Target, a BolA-like protein from Saccharomycetaceae: MPSEQSIEQKIKSELPQVYNVIVTDISAGCGQSFDVVVVSNEFESKNKLQRSRLINKILKEDIAQIHAFSCKCYTEAEWSKIVI

Starting antibody Fv: VH: EVQLVQSGAEVKKPGESLKISCKGSGYTFTDDLIGWVRQMPGKGLEWMGDIDPYFNDKTYSEKFKVQVTISADKSISTAYLQWSSLKASDTAMYYCARFDIDPGKNPTGAYDYWGQGTLVTVSS VL: DIVMTQTPLSLSVTPGQPASISCRSSQSLQLSKGINLLHWYLQKPGQSPQLLIYKASNRFSGVPDRFSGSGSGTDFTLKISRVEAEDVGVYYCSQLVDLPITFGQGTKVEIK

Predicted complex (target, then binder):
Amino acid sequence: MPSEQSIEQKIKSELPQVYNVIVTDISAGCGQSFDVVVVSNEFESKNKLQRSRLINKILKEDIAQIHAFSCKCYTEAEWSKIVI
Amino acid sequence: EVQLVQSGAEVKKPGESLKISCKGSGYTFTDDLIGWVRQMPGKGLEWMGDIDPYFNDKTYSEKFKVQVTISADKSISTAYLQWSSLKASDTAMYYCARFDIDPGKNPTGAYDYWGQGTLVTVSS
Amino acid sequence: DIVMTQTPLSLSVTPGQPASISCRSSQSLQLSKGINLLHWYLQKPGQSPQLLIYKASNRFSGVPDRFSGSGSGTDFTLKISRVEAEDVGVYYCSQLVDLPITFGQGTKVEIK
């Protein structure tokens, strides 16, 4: 079963220059639903559909095991403009 | 060799349902997205949405989000566009197109191959 | 929404003469590293659209070399060095930088 840590580690392994990865289990810790934020300048050459496809391919085996998955993909410049 | 073949023209009445299809061949269907584009009579091109058939991941234009459903059956390499209740204003040509996105090659980043179109006529 | 504006909307050309179509976007279409996600399509009479130029300046497979694209940021141009009868139809520019994906209003090219 995927976990916050296993998803984070897989993304960091496949995107070694990633600035930040935030993985949240939104299924009350049951490991069935995740919200993911990925911040990487790898996305600077990609549109929104290309970014989504890239992350989905990295996580294809994990996504196949869970009920829900979402990813928000930002460049470092885009991320710096977001109010937390 | 890449081909997108759409289902035939439809003549419908307002309030009827409709599901039109787009079958891809000559490539691995799940490698790329399928987009749907509307062209009203005598008008330009309007993007309706895309589907990623591998992940069943859908993206809709806000204009069309509540009016249509986009789906796919990857086992038969087919994408679908459907209405639950047609209106006369839905009379248009509908195209599917392959969005060439595969990161394992140098993708065009464009709709590179288009279906022949499906004419939908809705008359009261 | 990124608005795509084409000029002219209609163009009548003597066979063998050049043609030029402008496409302007309301926002920059340039991604990092100089990549512009601006594409050109031709819709011949009674046919579906076909890709001509992708990423501003790259000819798609099978497209004759009389077609060329140029520009960056917000200003793009499609040129046909010598217009032939088979080039008639409506030309569209399109951006895939942001959602919703948008097209120009089209430029109708005719032979006079």

The site comprises target Glu44, a loop from Ser45 to Asn47, and helical residues from Lys48 to Ile63. Antibody residues carry H: or L: for the heavy or light chain and are numbered sequentially along each chain; target residues have no prefix. All structures and binding outcomes here are predictions, with no measurements behind them.

At the start, H:Leu33, H:Thr59, H:Phe99, H:Ile101 and L:Leu99 surround Leu49. Arg53 forms a salt bridge with H:Asp52 and hydrogen bonds with the backbone of H:Thr30 and H:Asp31, while H:Phe55 lies along the helix. CDR-L1 covers Glu44 to Asn47, and L:Asp98 pairs with Lys48. Each mutant is built on and compared with the working design, the best one so far.

Following H:Asp50Lys and L:Ile101Met, predicted binding to the target is reduced. The original residues, in CDR-H2 and CDR-L3, only graze Leu49. The mutant has no reliable pose, so contacts cannot show whether the charge reversal or the longer methionine is responsible.

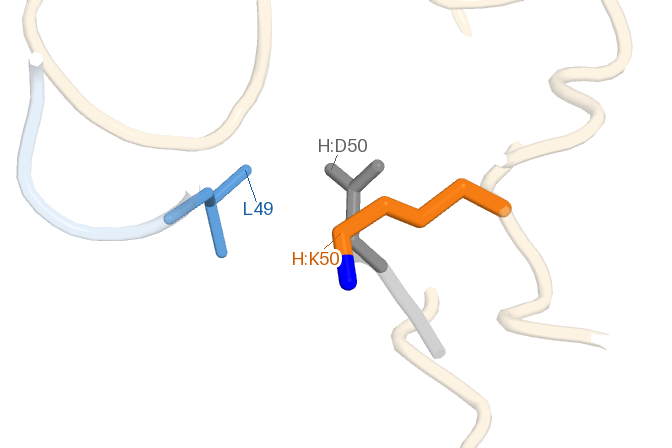
H:Asp50Lys beside Leu49, with the old side chain in gray, the new one in orange and the target in blue. Dashes in these pictures mark polar contacts in a single prediction; only those that persist from model to model count as bonds in the text.

The modelled interaction between the target and the H:Ile101Trp, L:Leu96Glu mutant suffers. H:Ile101 in CDR-H3 sits against Leu49, Gln50 and Arg53, and the backbone of L:Leu96 in CDR-L3 hydrogen-bonds to Asn47. Tryptophan may be too bulky, but the new pose is uncertain and the added charge could also matter.

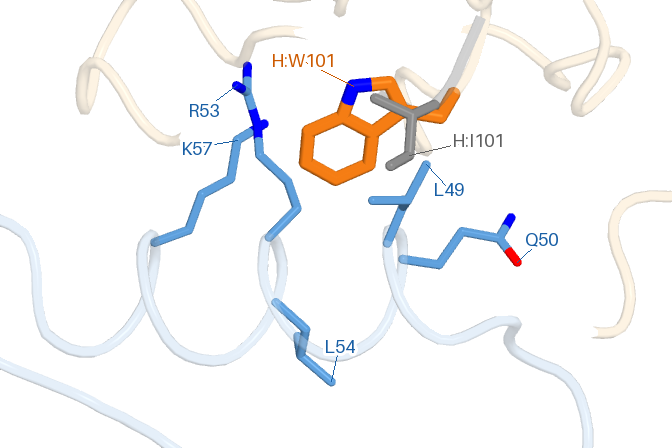
H:Ile101Trp laid onto the working design's pose, near Leu49, Gln50 and Arg53.

In simulations of the complex, the H:Asp31Ile, L:Leu31Ile mutant is predicted to bind less favorably than the working design. H:Asp31 in CDR-H1 holds Arg53 through its backbone, and L:Leu31 in CDR-L1 rests on Ser45 and Lys46. Isoleucine branches close to the backbone and could disturb either loop, though there is no dependable pose to confirm this.

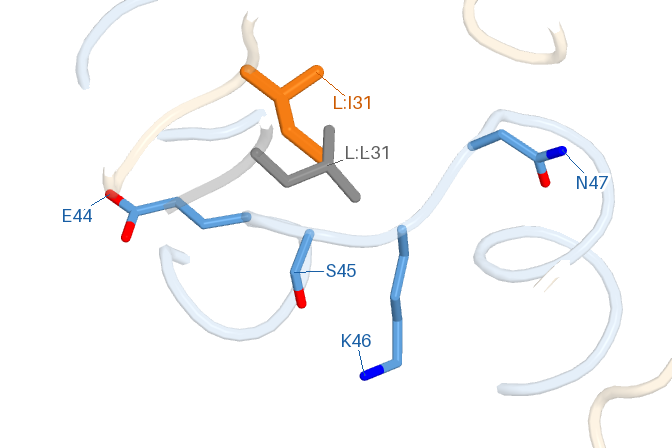
L:Leu31Ile with target residues Glu44 to Asn47.

Grafting H:Gly109Leu onto the working design improves its predicted grip on the target. The CDR-H3 glycine makes no lasting contact, whereas leucine reaches Gln50, probably covering surface that was left unused. Elsewhere, L:Leu99 gains contact with Lys48, while H:Asp52 loses its packing against Arg53 and L:Ser32 loses a hydrogen bond to Glu44. The mutation is carried forward.

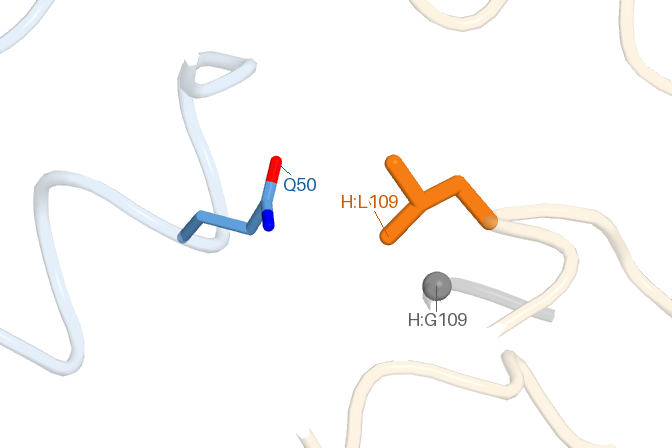
H:Gly109Leu beside Gln50.

The combination of H:Phe55Tyr and L:Leu31Lys is predicted to be strongly affinity-reducing. H:Phe55 in CDR-H2 spans Arg53, Asn56, Lys57 and Lys60, and L:Leu31 now covers Ser45 to Asn47. Both mutations make a packing side chain more polar, and the lysine brings positive charge to an already basic site. Either could hurt; the mutant cannot be placed with confidence.

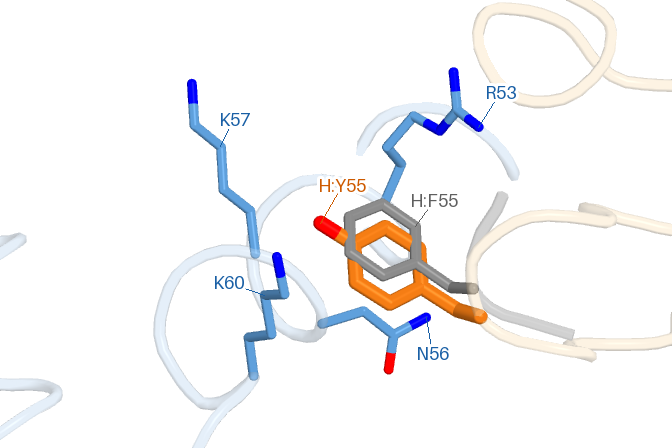
H:Phe55Tyr with Arg53, Asn56, Lys57 and Lys60.

The H:Leu109His mutant is predicted to bind the target worse. Histidine keeps the contact with Gln50 and adds a hydrogen bond to it, and H:Phe99 picks up Asn47. However, H:Ile101 comes off Leu49 and H:Phe55 off Arg53. The polar bond apparently does not repay the lost packing, so leucine stays.

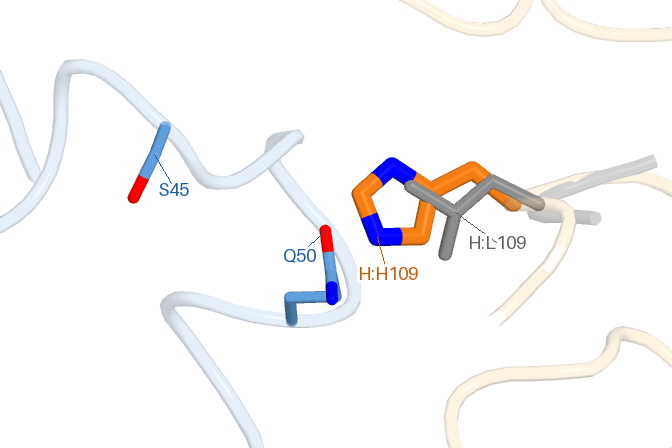
H:Leu109His with Ser45 and Gln50.

Following H:Leu33Val and H:Asp50Tyr, computed binding is greatly reduced. H:Leu33 in CDR-H1 presses against Leu49, which H:Asp50 only brushes. Shortening one neighbor of Leu49 while enlarging another may spoil the fit around it, although no trustworthy pose emerges.

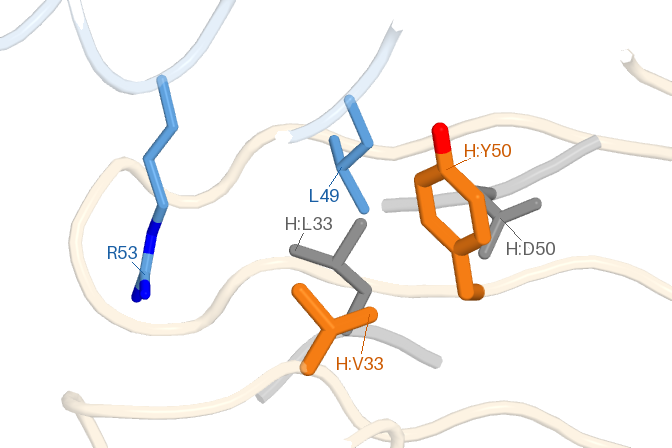
H:Leu33Val and H:Asp50Tyr with Leu49 and Arg53.

The predicted interaction between the target and the H:Phe55Gly, L:Leu37Val mutant suffers badly. Glycine removes the ring that lies along the helix from Arg53 to Lys60, and valine shortens the CDR-L1 side chain that meets Asn47. Lost packing is a plausible cause, but the new contacts are unresolved.

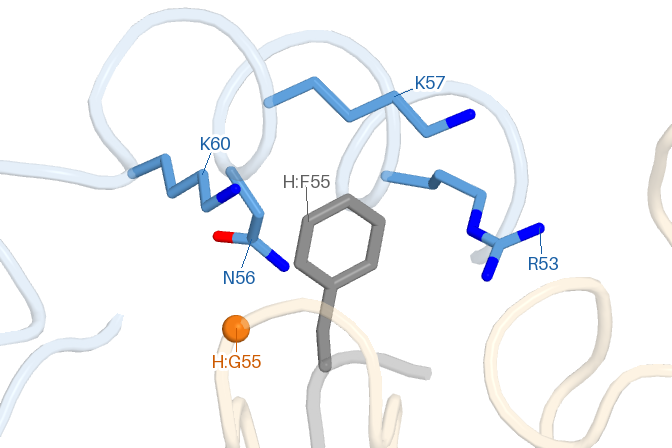
H:Phe55Gly with Arg53, Asn56, Lys57 and Lys60.

In simulations, the H:Ile101Phe, L:Val97Leu mutant is predicted to bind far less favorably than the working design. H:Ile101 fits among Leu49, Gln50 and Arg53, while L:Val97 in CDR-L3 hardly reaches Asn47 and Lys48. Both side chains grow, which suggests crowding, but the pose is too uncertain to locate any clash.

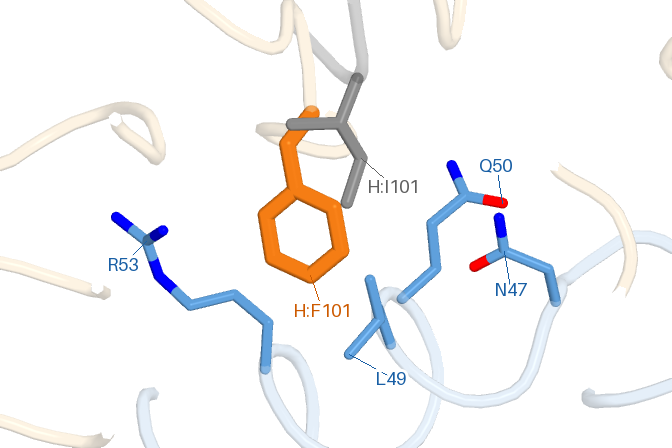
H:Ile101Phe with Asn47, Leu49, Gln50 and Arg53.

Grafting H:Tyr54Glu and H:Asp57Val onto the working design improves its modelled grip. In CDR-H2, a tyrosine that by now only skims Arg53 and Lys60 becomes a glutamate that forms a salt bridge with Lys60. Valine gives up the aspartate's hydrogen bond to Asn56 but still rests on that residue and also reaches the nonpolar Ile63. H:Phe55 loses contact with Arg53. The charge pair and the nonpolar contact may both contribute, and both mutations are kept.

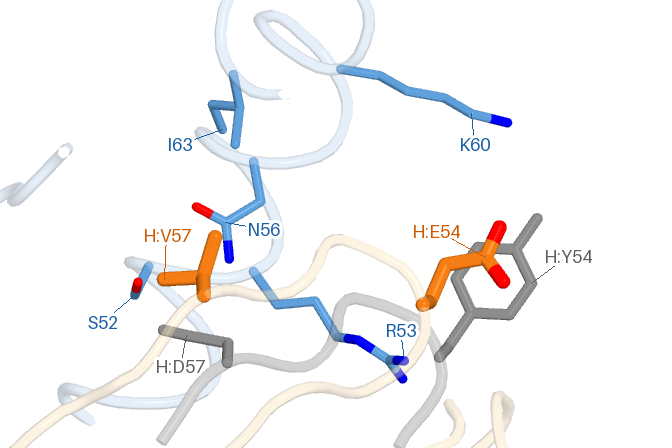
H:Tyr54Glu and H:Asp57Val with Arg53, Asn56, Lys60 and Ile63.

For the modelled complex, H:Ile101Tyr is a strongly affinity-reducing change. Isoleucine touches Leu49, Gln50 and Arg53, whereas tyrosine retains only Leu49. This mutation is made alone, so the loss belongs to this position. It agrees with the tryptophan and phenylalanine mutants in suggesting that an aromatic ring fits this spot poorly.

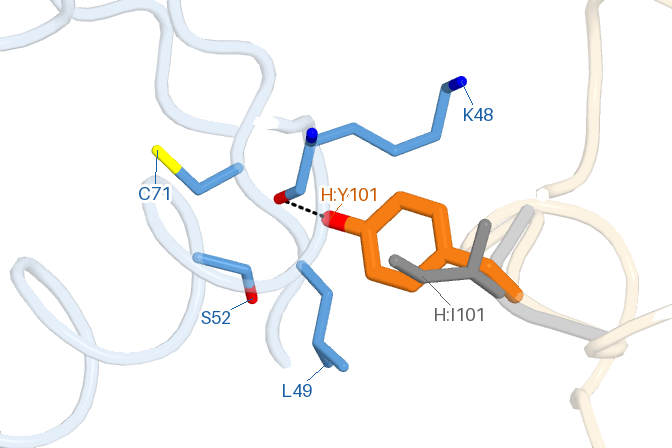
H:Ile101Tyr with Lys48, Leu49, Ser52 and Cys71, the earlier binder laid onto the mutant's pose.

The L:Leu31Arg, L:Ser32Gly mutant is expected to bind the target worse. Arginine keeps Ser45 but gives up the leucine's contacts with Lys46 and Asn47, and it comes close to Arg51, where repulsion is likely. Glycine trades the serine's contact with Ser45 for a backbone hydrogen bond with Glu44. L:Leu37 also leaves Asn47, and H:Val57 leaves Ile63.

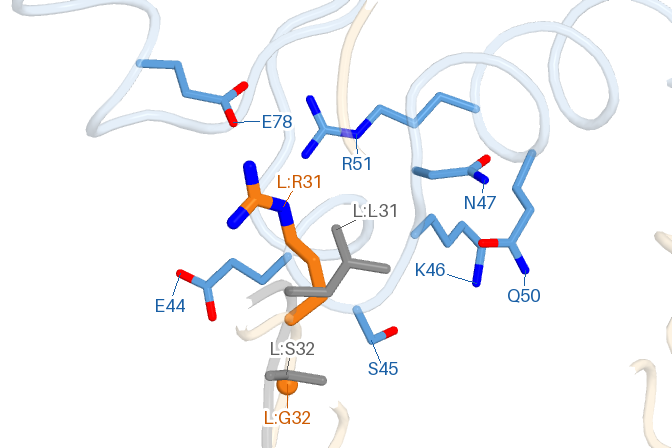
L:Leu31Arg and L:Ser32Gly with Glu44 to Asn47 and Arg51.

Following H:Asp52Arg and L:Ser32Ala, predicted binding is sharply reduced. H:Asp52 in CDR-H2 is the salt-bridge partner of Arg53, so arginine would replace attraction with repulsion. That seems a likelier cause than the small change at L:Ser32, which lies against Ser45, but the mutations are not separated and the mutant lacks a reliable pose.

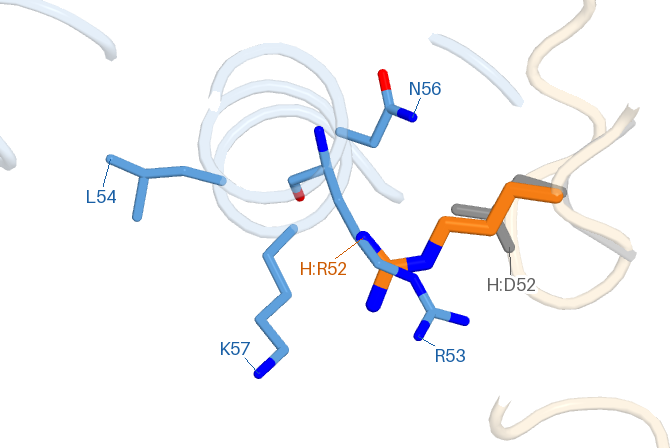
H:Asp52Arg laid onto the working design's pose, near Arg53, Leu54, Asn56 and Lys57.

The computed interaction between the target and the L:Ser32Lys, L:Leu96Thr mutant benefits. Where serine touches Ser45, lysine lies against Glu44 and shares a backbone hydrogen bond with it; no salt bridge is seen. Threonine preserves the backbone bond to Asn47, and its neighbor L:Val97 gains a backbone-to-backbone bond with Lys48. Better backbone pairing may outweigh the lost contacts of H:Thr59 with Leu49 and L:Leu31 with Asn47. Both mutations join the working design.

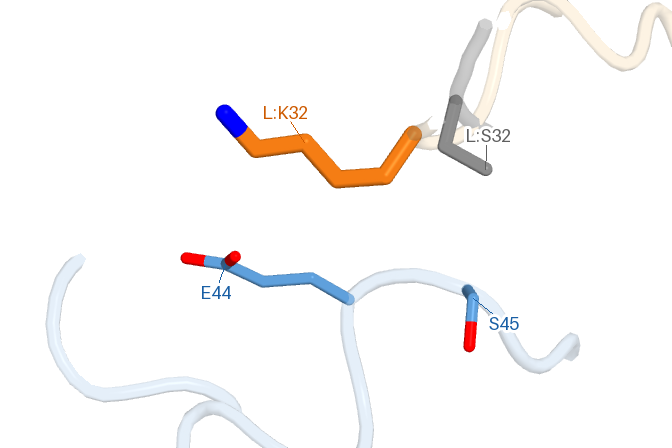
L:Ser32Lys with Glu44 and Ser45.

In simulations of the complex, the H:Glu54Tyr, H:Ile101Phe mutant is predicted to bind much less favorably. The salt bridge to Lys60 becomes a hydrogen bond. Phenylalanine keeps the isoleucine's partners and adds a backbone bond to Gln50, yet Arg53 loses its bond to H:Asp31 and its packing with H:Asp52, and the L:Val97 bond to Lys48 disappears. The ring may fit only at its neighbors' expense, though the missing charge pair could share the blame.

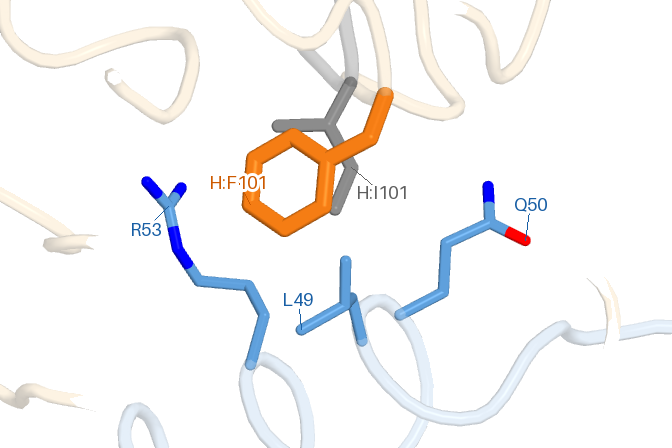
H:Ile101Phe with Leu49, Gln50 and Arg53.

Grafting H:Asp32Trp and H:Phe55Thr onto the working design greatly loosens its predicted grip. Tryptophan in CDR-H1, like the aspartate, scarcely meets Arg53. Threonine keeps Asn56 and Lys57 but not Lys60, which gains a bond to the H:Glu54 backbone and also sits near the like charge of H:Lys74. The light chain's backbone bonds to Glu44 and Lys48 are lost too, suggesting a shift across the whole interface.

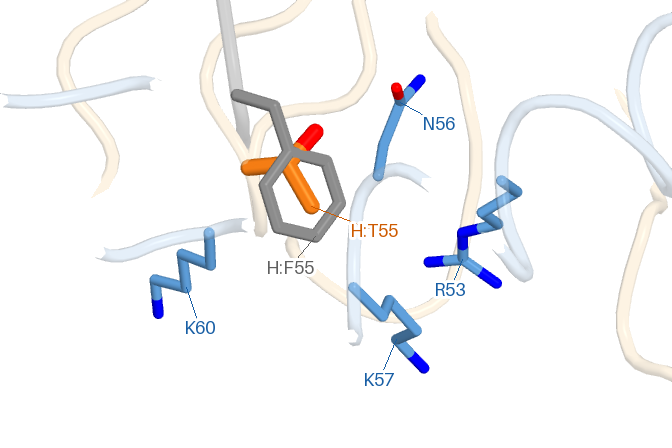
H:Phe55Thr with Arg53, Asn56, Lys57 and Lys60.

Together, H:Leu33Val and H:Phe55Tyr are predicted to be affinity-reducing. Valine no longer holds Leu49, while tyrosine keeps the phenylalanine's contacts and adds Arg53. H:Asp52 loses its packing against Arg53, and L:Lys32 its backbone bond with Glu44. The contacts point toward the shortened leucine, but neither mutation is tested alone.

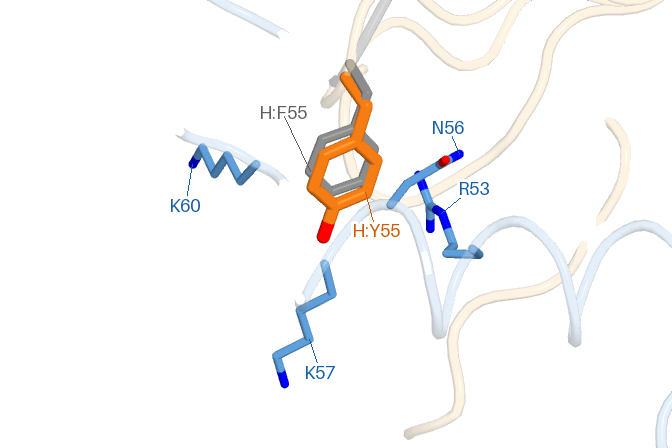
H:Phe55Tyr beside Arg53, Asn56, Lys57 and Lys60.

The H:Asp50Leu mutant is predicted to bind the target about as well as the working design. Leucine turns a marginal contact with Leu49 into real packing, and H:Leu33 gains Arg53. The contacts do not explain why this brings no benefit, and the mutation is not carried forward.

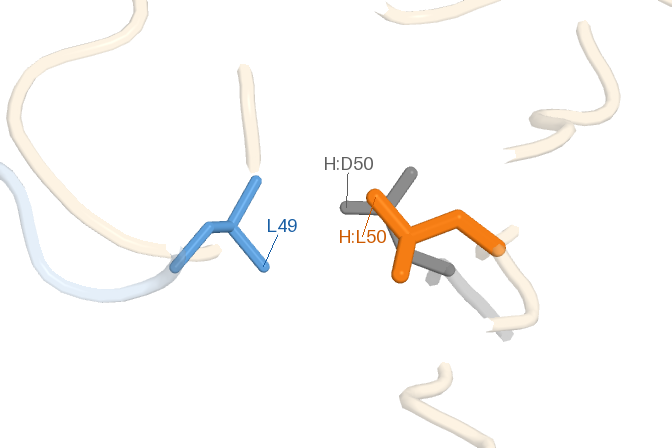
H:Asp50Leu beside Leu49.

The best design overall carries H:Tyr54Glu, H:Asp57Val, H:Gly109Leu, L:Ser32Lys and L:Leu96Thr. It is predicted to bind far better than the starting design, and its interface is modelled with confidence.

Final Fv: VH: EVQLVQSGAEVKKPGESLKISCKGSGYTFTDDLIGWVRQMPGKGLEWMGDIDPEFNVKTYSEKFKVQVTISADKSISTAYLQWSSLKASDTAMYYCARFDIDPGKNPTLAYDYWGQGTLVTVSS VL: DIVMTQTPLSLSVTPGQPASISCRSSQSLQLKKGINLLHWYLQKPGQSPQLLIYKASNRFSGVPDRFSGSGSGTDFTLKISRVEAEDVGVYYCSQTVDLPITFGQGTKVEIK

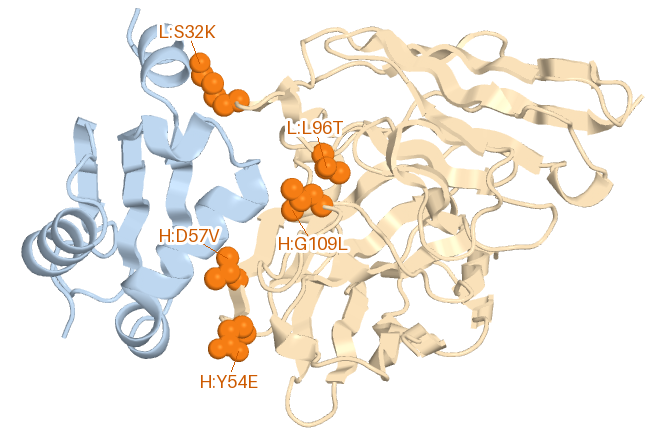
The final complex, with the target in pale blue, the binder in pale orange and the side chains that differ from the start as orange spheres.

The predictions favor a binder that encloses Leu49 in nonpolar side chains and meets the surrounding positive charges with acidic ones. H:Leu33, H:Phe99, H:Ile101 and L:Leu99 supply the enclosure, while H:Asp52, H:Glu54 and L:Asp98 pair with Arg53, Lys60 and Lys48, respectively. Along the helix, the favored residues are leucine at H:109 against Gln50, phenylalanine at H:55 across Asn56, Lys57 and Lys60, and valine at H:57 on Asn56. Leucines at L:31 and L:37 cover the target's loop. Backbone hydrogen bonds complete the fit, from H:30 and H:31 to Arg53 and from L:32, L:96 and L:97 to Glu44, Asn47 and Lys48.

The clearest predicted preferences, isolated by single mutations, are leucine over glycine or histidine at H:109 and isoleucine over tyrosine at H:101; leucine at H:50 adds packing without any gain. Paired mutations argue more tentatively against other aromatic rings at H:101, positive charge at H:50, H:52 or L:31, shortening H:Leu33, and replacing H:Phe55.